A minibinder against region 4 of a Methanotrichaceae sigma-70

The binder covered a stretch of exposed strand edges and flanking helices on its target, sigma-70 region 4 from Methanotrichaceae. In the starting design, 64 residues long, the first strand paired with a target strand on either side, while a helix lay against a target helix. All structures and binding effects were calculated, and none was measured.

Target sequence: MLPPFIYRGDSFQGITSEPESALKDAILLRLRLISGFNAEEKFPRIDARVSIGVGEIDRLPDEGYRLGDVGEMNGEAFEYSGLQLDRIKNERRNLAVKTPWEETNQELEIHCKMIDRLIDRWTKKKCEAVMYRLEGRTLKEIGEMLNIDGSAVHYRLAQTDYEIVELIIQRYSDVIRNKAEMCGSDEDPGFR

Starting binder: MFVVYDGEIDYEGELSEDVEKKILSLIREQAEAFEDKLLIAEREANGKILELRVRKNFREKYRR

A model of the two together, with the target as the first chain:
Amino acid sequence: MLPPFIYRGDSFQGITSEPESALKDAILLRLRLISGFNAEEKFPRIDARVSIGVGEIDRLPDEGYRLGDVGEMNGEAFEYSGLQLDRIKNERRNLAVKTPWEETNQELEIHCKMIDRLIDRWTKKKCEAVMYRLEGRTLKEIGEMLNIDGSAVHYRLAQTDYEIVELIIQRYSDVIRNKAEMCGSDEDPGFR
Amino acid sequence: MFVVYDGEIDYEGELSEDVEKKILSLIREQAEAFEDKLLIAEREANGKILELRVRKNFREKYRR
């Protein structure tokens, strides 16, 4: 396993070959950052801006790559992600997905804007509860983790509309899976 | 098909070294959860190891 690393400043980058989970992964990262500071009342809300580029890459990173190597990686996914980060920063948004498929991009633009509006309304403690819920924890498990009872967890989650986020995550996964299967199908010489 | 995440911390103001270290810890914790899934899937599919990696801008004193 190659070690993760972070540079001085406020930037980070990640790569995955699991495109179907990318939106959920980005949302979870934001929620973890926001909720990580919920016990320190003096700190403001620490969020992230995350750009997701879906596509091909020119070169896979090698095992044991080092600081600075990432800047040499090119390809469709890198270009989409990098250019989009600058765009959404200027738009004061926190989330976007760019894919090779323009109709998909138009739909996801709406979805990512809605997610930003929802997360912006949540307190840090609501973000924490939603994070665990999206990770698949039951209300009982969340109560045990937070040292509160399940009815308090239920109340906290009831004000979030997090089910909308779940629907968006599922829609993203379904669309991306469908597009990946169509690309693989195009390469199959099946009736020879 | 791959995904690249590019991201930045969204906070106005100066961050203390302790807060920056905590941010790094949180990002690594989340990235490690993704890496277990990614590593297993990628290794089985093409035999190469890919892992979710978090990069923050960093300048070594000697590289400036």

Each design was built on the best one so far, called the template, and compared with it.

1. Changing glutamate 29 to aspartate left predicted affinity about level. On the binder's helix, the glutamate had formed a salt bridge with target Arg32, which the shorter aspartate scarcely reached. That bridge apparently contributed little.

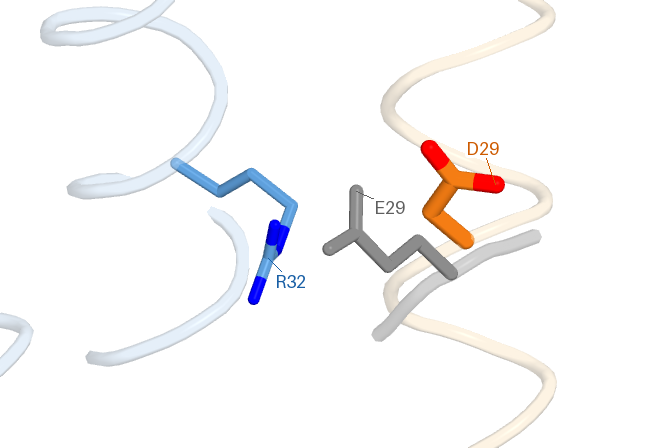
Glutamate 29 to aspartate beside target Arg32, with the old side chain gray, the new one orange and the target blue. In every panel, a dashed line is a polar contact in that particular model; the discussion ignores those that don't recur across predictions.

2. With phenylalanine 2 changed to glycine, computed binding hardly moved. This first-strand position lost its packing against target Ser17, Ile57 and Leu60 but kept its backbone hydrogen bond to Gly55, suggesting that the ring was dispensable.

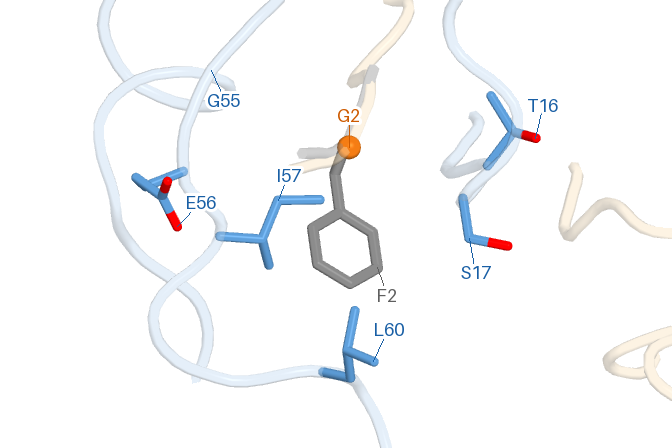
Phenylalanine 2 to glycine, with target Ser17, Gly55, Ile57 and Leu60.

3. The calculation was indifferent to changing glutamate 35 to aspartate. Neither acid made steady contact with the target from this binder loop.

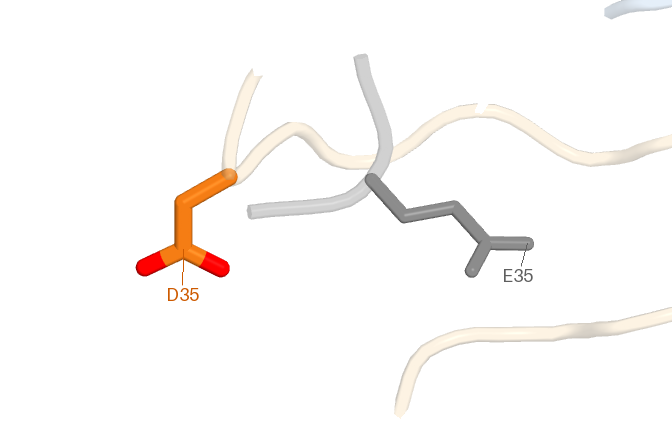
Glutamate 35 to aspartate, with no target residue near enough to draw.

4. Isoleucine 49 to leucine was neither favored nor disfavored. Both isomers, on the binder's third strand, lacked lasting target contact, although the pose shifted and binder Lys37 gained a hydrogen bond to target Ser21.

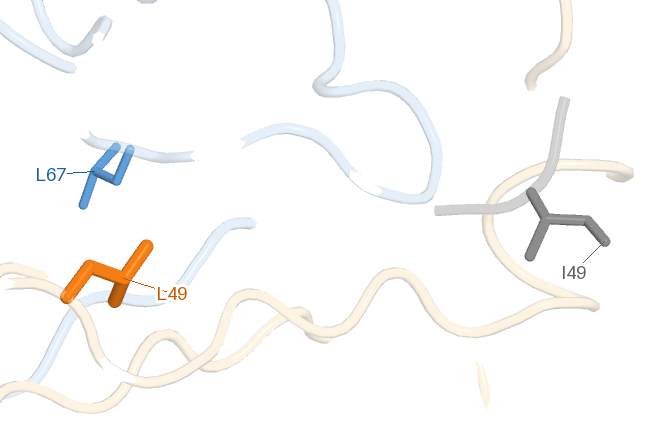
Isoleucine 49 to leucine, with target Leu67.

5. Together, glutamate 42 to threonine and arginine 53 to threonine left computed binding much the same. Position 42, on the binder's second strand, had no steady partner before or after. On the third strand, Arg53 had only brushed target Phe5 and Tyr65, so there was probably little to lose.

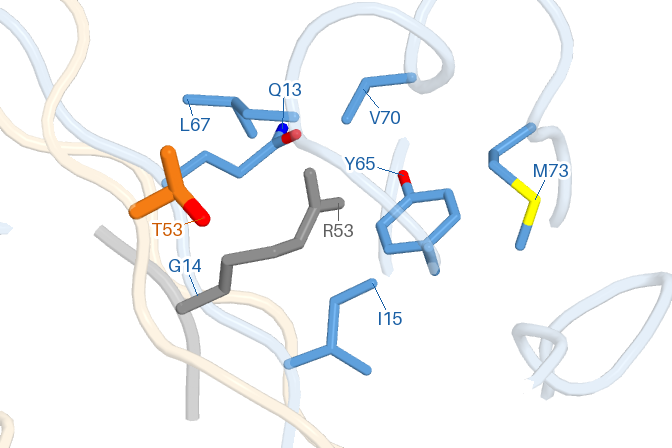
Arginine 53 to threonine, with target Ile15, Tyr65 and Leu67.

6. Methionine 1 to serine made no appreciable difference to predicted affinity. The binder's first residue traded packing against target Pro19, Val54, Gly55 and Trp101 for a hydrogen bond to Glu56, and the pose moved. Either the exchange was even, or this chain end mattered little.

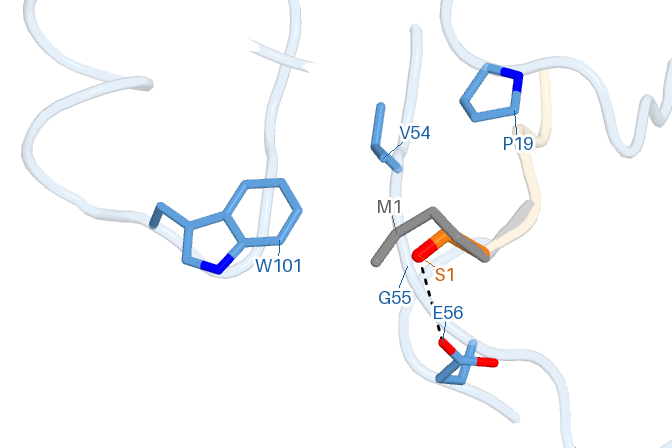
Methionine 1 to serine among target Pro19, Val54, Glu56 and Trp101.

7. Lysine 22 to glutamate, with leucine 26 to proline, was predicted to destabilize the complex severely. On the binder's helix, Lys22 had hydrogen-bonded to the backbone of target Gly36, and Leu26 had rested against target Arg32, Leu33 and Gly36. In the shifted pose, their replacements touched only target Phe43 and Phe37, respectively. Proline lacks the backbone hydrogen that a helix relies on, making it a plausible cause, but neither substitution was tried alone.

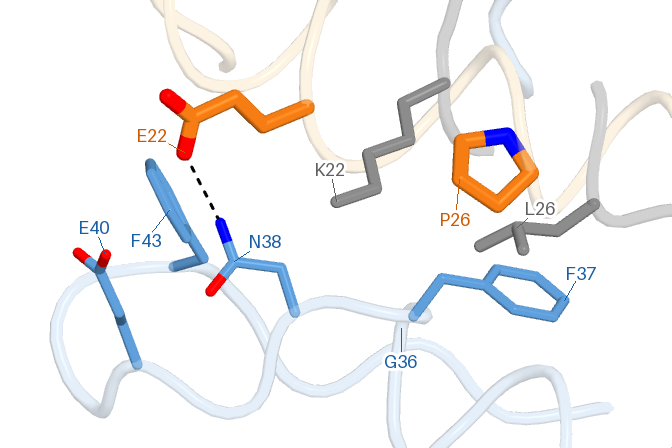
Lysine 22 to glutamate and leucine 26 to proline, with target Gly36, Phe37 and Phe43.

8. Changing phenylalanine 2 to tryptophan kept computed binding roughly where it was. The larger ring preserved the old contacts and added target Ile15 and Thr16. Since glycine had fared similarly, side-chain size seemed unimportant here.

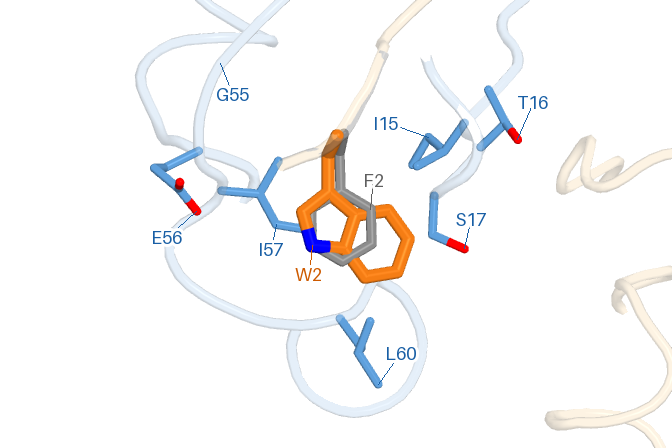
Phenylalanine 2 to tryptophan, with target Ile15, Thr16, Ile57 and Leu60.

9. With phenylalanine 34 changed to methionine, the modelled interface improved. Both residues lay against target Asp25 from a binder loop, but the pose shifted. Binder Lys37 gained contacts with target Thr16, Glu18 and Ser21, while binder Tyr5 let go of target Asp25 and Val50. The flexible methionine may have let the binder settle in a way the rigid ring did not. This design became the template.

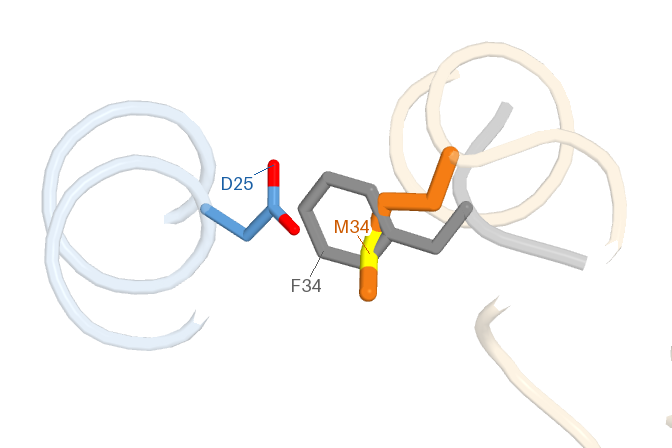
Phenylalanine 34 to methionine beside target Asp25.

10. Aspartate 6 to glutamine, paired with glutamate 42 to asparagine, left predicted affinity essentially unchanged. On the first strand, glutamine kept hydrogen bonds to target Ser51 and Ser81, lost those to Gln13 and Gly82, and added one to the Phe78 backbone. Binder position 42 gave up the bonds it made in this template to the backbone of target Arg66 and Leu67. These polar contacts seemed to tolerate some rearrangement.

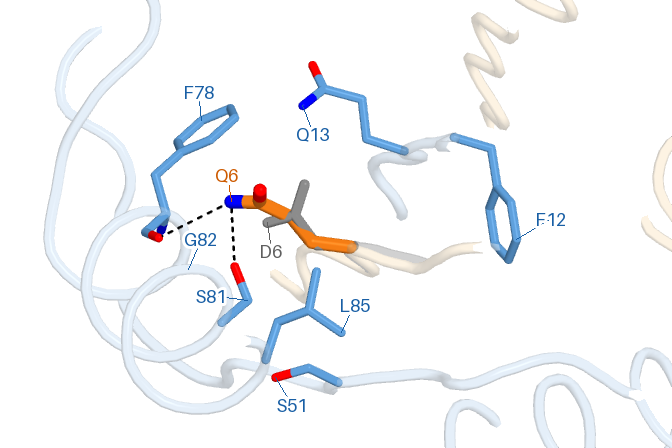
Aspartate 6 to glutamine, with target Gln13, Ser51, Phe78 and Ser81.

11. Glutamate 20 to lysine, together with arginine 43 to leucine, was favored by the calculation. On the binder's helix, Glu20 had sat near the like charge of target Asp10, whereas lysine formed a salt bridge with it. On the second strand, leucine gave up the arginine's bridge to that same aspartate but stayed in contact. Binder Tyr11 also gained a hydrogen bond to it, and binder Ile9 reached target Phe12. Relief of repulsion was a likely explanation, though the credit belonged to the pair. Both substitutions were carried forward.

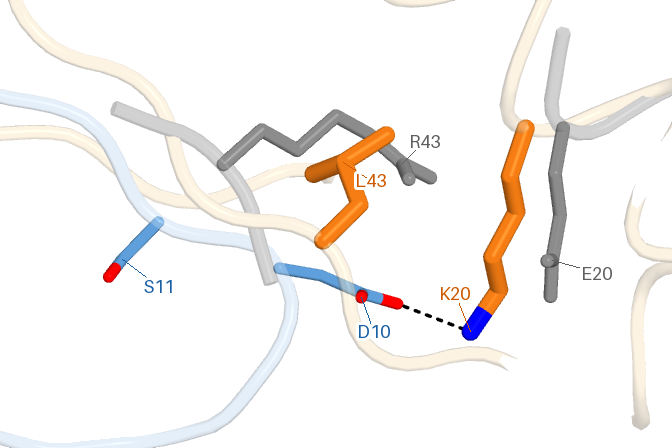
Glutamate 20 to lysine and arginine 43 to leucine, with target Asp10 and Ser11.

12. When glutamate 44 was changed to glutamine, computed binding went down. This second-strand residue switched its backbone hydrogen bond from target Asp10 to Ser11. New hydrogen bonds appeared elsewhere, but binder Val3 lost packing against target Thr16 and Val54, and binder Ile9 left target Phe12. Looser packing along the first strand may have outweighed the gains.

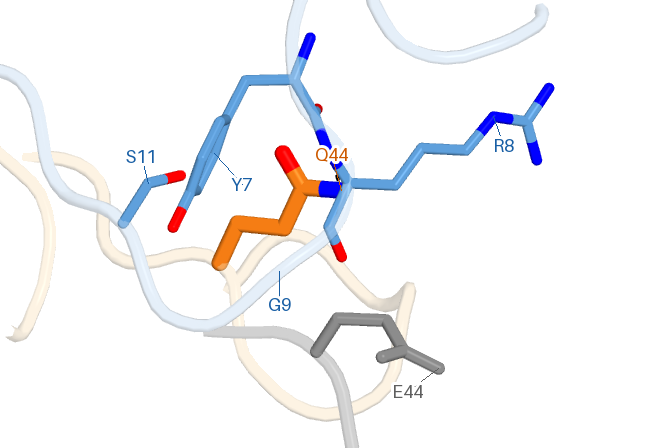
Glutamate 44 to glutamine, with target Tyr7, Arg8, Gly9 and Ser11.

13. Phenylalanine 58 to isoleucine left the modelled interface about as good as before. From a late binder loop, either side chain covered target Ile15, Thr16 and Leu60, so this patch apparently did not require an aromatic ring.

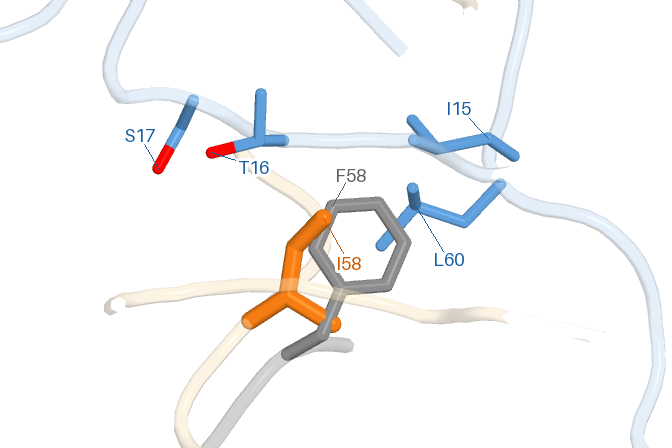
Phenylalanine 58 to isoleucine, with target Ile15, Thr16 and Leu60.

14. With glutamate 8 changed to aspartate and leucine 43 to lysine, predicted affinity fell. The shorter first-strand acid kept its salt bridges to target Arg49 and Lys89 but no longer packed against them. Binder Lys43 made no steady contact, although its charge might have suited target Asp10, which leucine had touched. The pose shifted, and binder Ile9 again lost target Phe12. Lost packing at either substituted position could have been responsible.

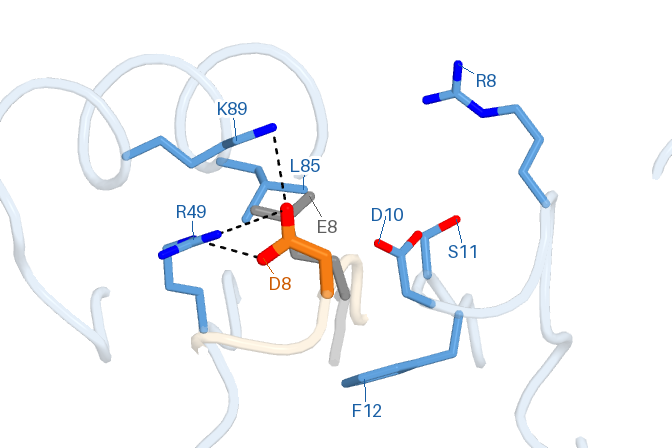
Glutamate 8 to aspartate, with target Ser11, Arg49 and Lys89.

15. Aspartate 6 to threonine, combined with arginine 53 to leucine, was disfavored by the calculation. Threonine retained hydrogen bonds to target Gln13, Ser51 and Ser81 but lost contact with Gly82 and Leu85. Leucine could not replace the bond that binder Arg53 now made to the backbone of target Tyr65. Glutamine at position 6 had shed the same Gly82 and Leu85 contacts without evident cost, while Arg53 had been replaceable on an earlier template, so the cause remained unresolved.

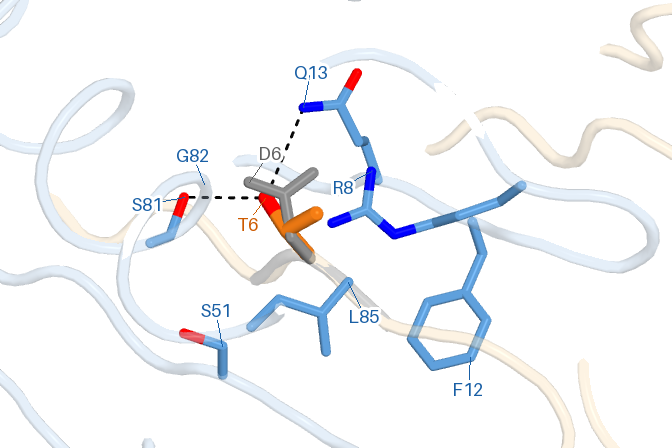
Aspartate 6 to threonine, with target Gln13, Ser81, Gly82 and Leu85.

16. Lysine 37 to isoleucine was predicted to stabilize the complex. On the binder's second strand, lysine had leaned on target Thr16, whereas isoleucine lay against Gly14 and Ile15. Next door, binder Asp36 traded a backbone pairing with target Ser17 for side-chain hydrogen bonds to Thr16 and Ser17. A branched, nonpolar residue probably suited both the strand and this uncharged patch. The substitution was kept.

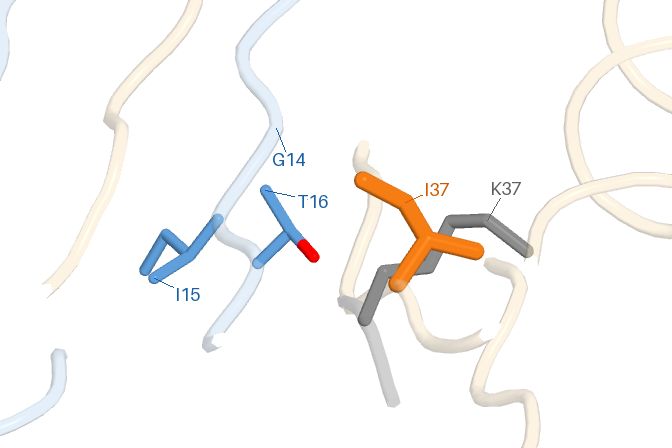
Lysine 37 to isoleucine, with target Gly14, Ile15 and Thr16.

Design 16 was the best overall, with predicted binding far above that of the start. It carried Lys20, Met34, Ile37 and Leu43.

Final binder: MFVVYDGEIDYEGELSEDVKKKILSLIREQAEAMEDILLIAELEANGKILELRVRKNFREKYRR

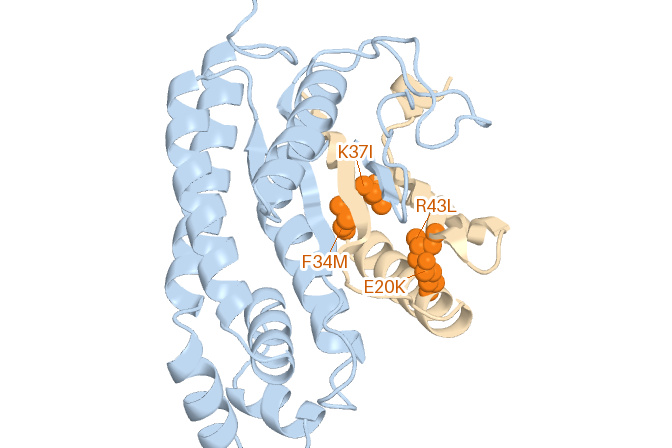
The final complex, with the target pale blue, the binder pale orange and the side chains that differed from the start as orange spheres.

What, then, did this target want? The predictions favored a binder built around backbone pairing, with its first strand bonded to target strands on both sides and its second running along target Ser11 to Ile15. Binder Val3, Val4, Tyr5 and Ile9 supplied nonpolar packing, a polar residue at 6 bonded to target Ser81, and a long acid at 8 reached target Arg49 and Lys89. On the binder's helix, nonpolar Val19, Ile23 and Leu26 covered the surface around target Phe37.

Within that frame, the calculation preferred flexible methionine at binder position 34, branched isoleucine at 37, and lysine at 20 together with leucine at 43, facing target Asp10. It tolerated the substitutions tried at binder positions 1, 2, 29, 35, 49 and 58. It disfavored glutamine at 44, aspartate at 8 with lysine at 43, and threonine at 6 with leucine at 53. Above all, the predictions argued against proline at 26 combined with glutamate at 22 in the binder's helix.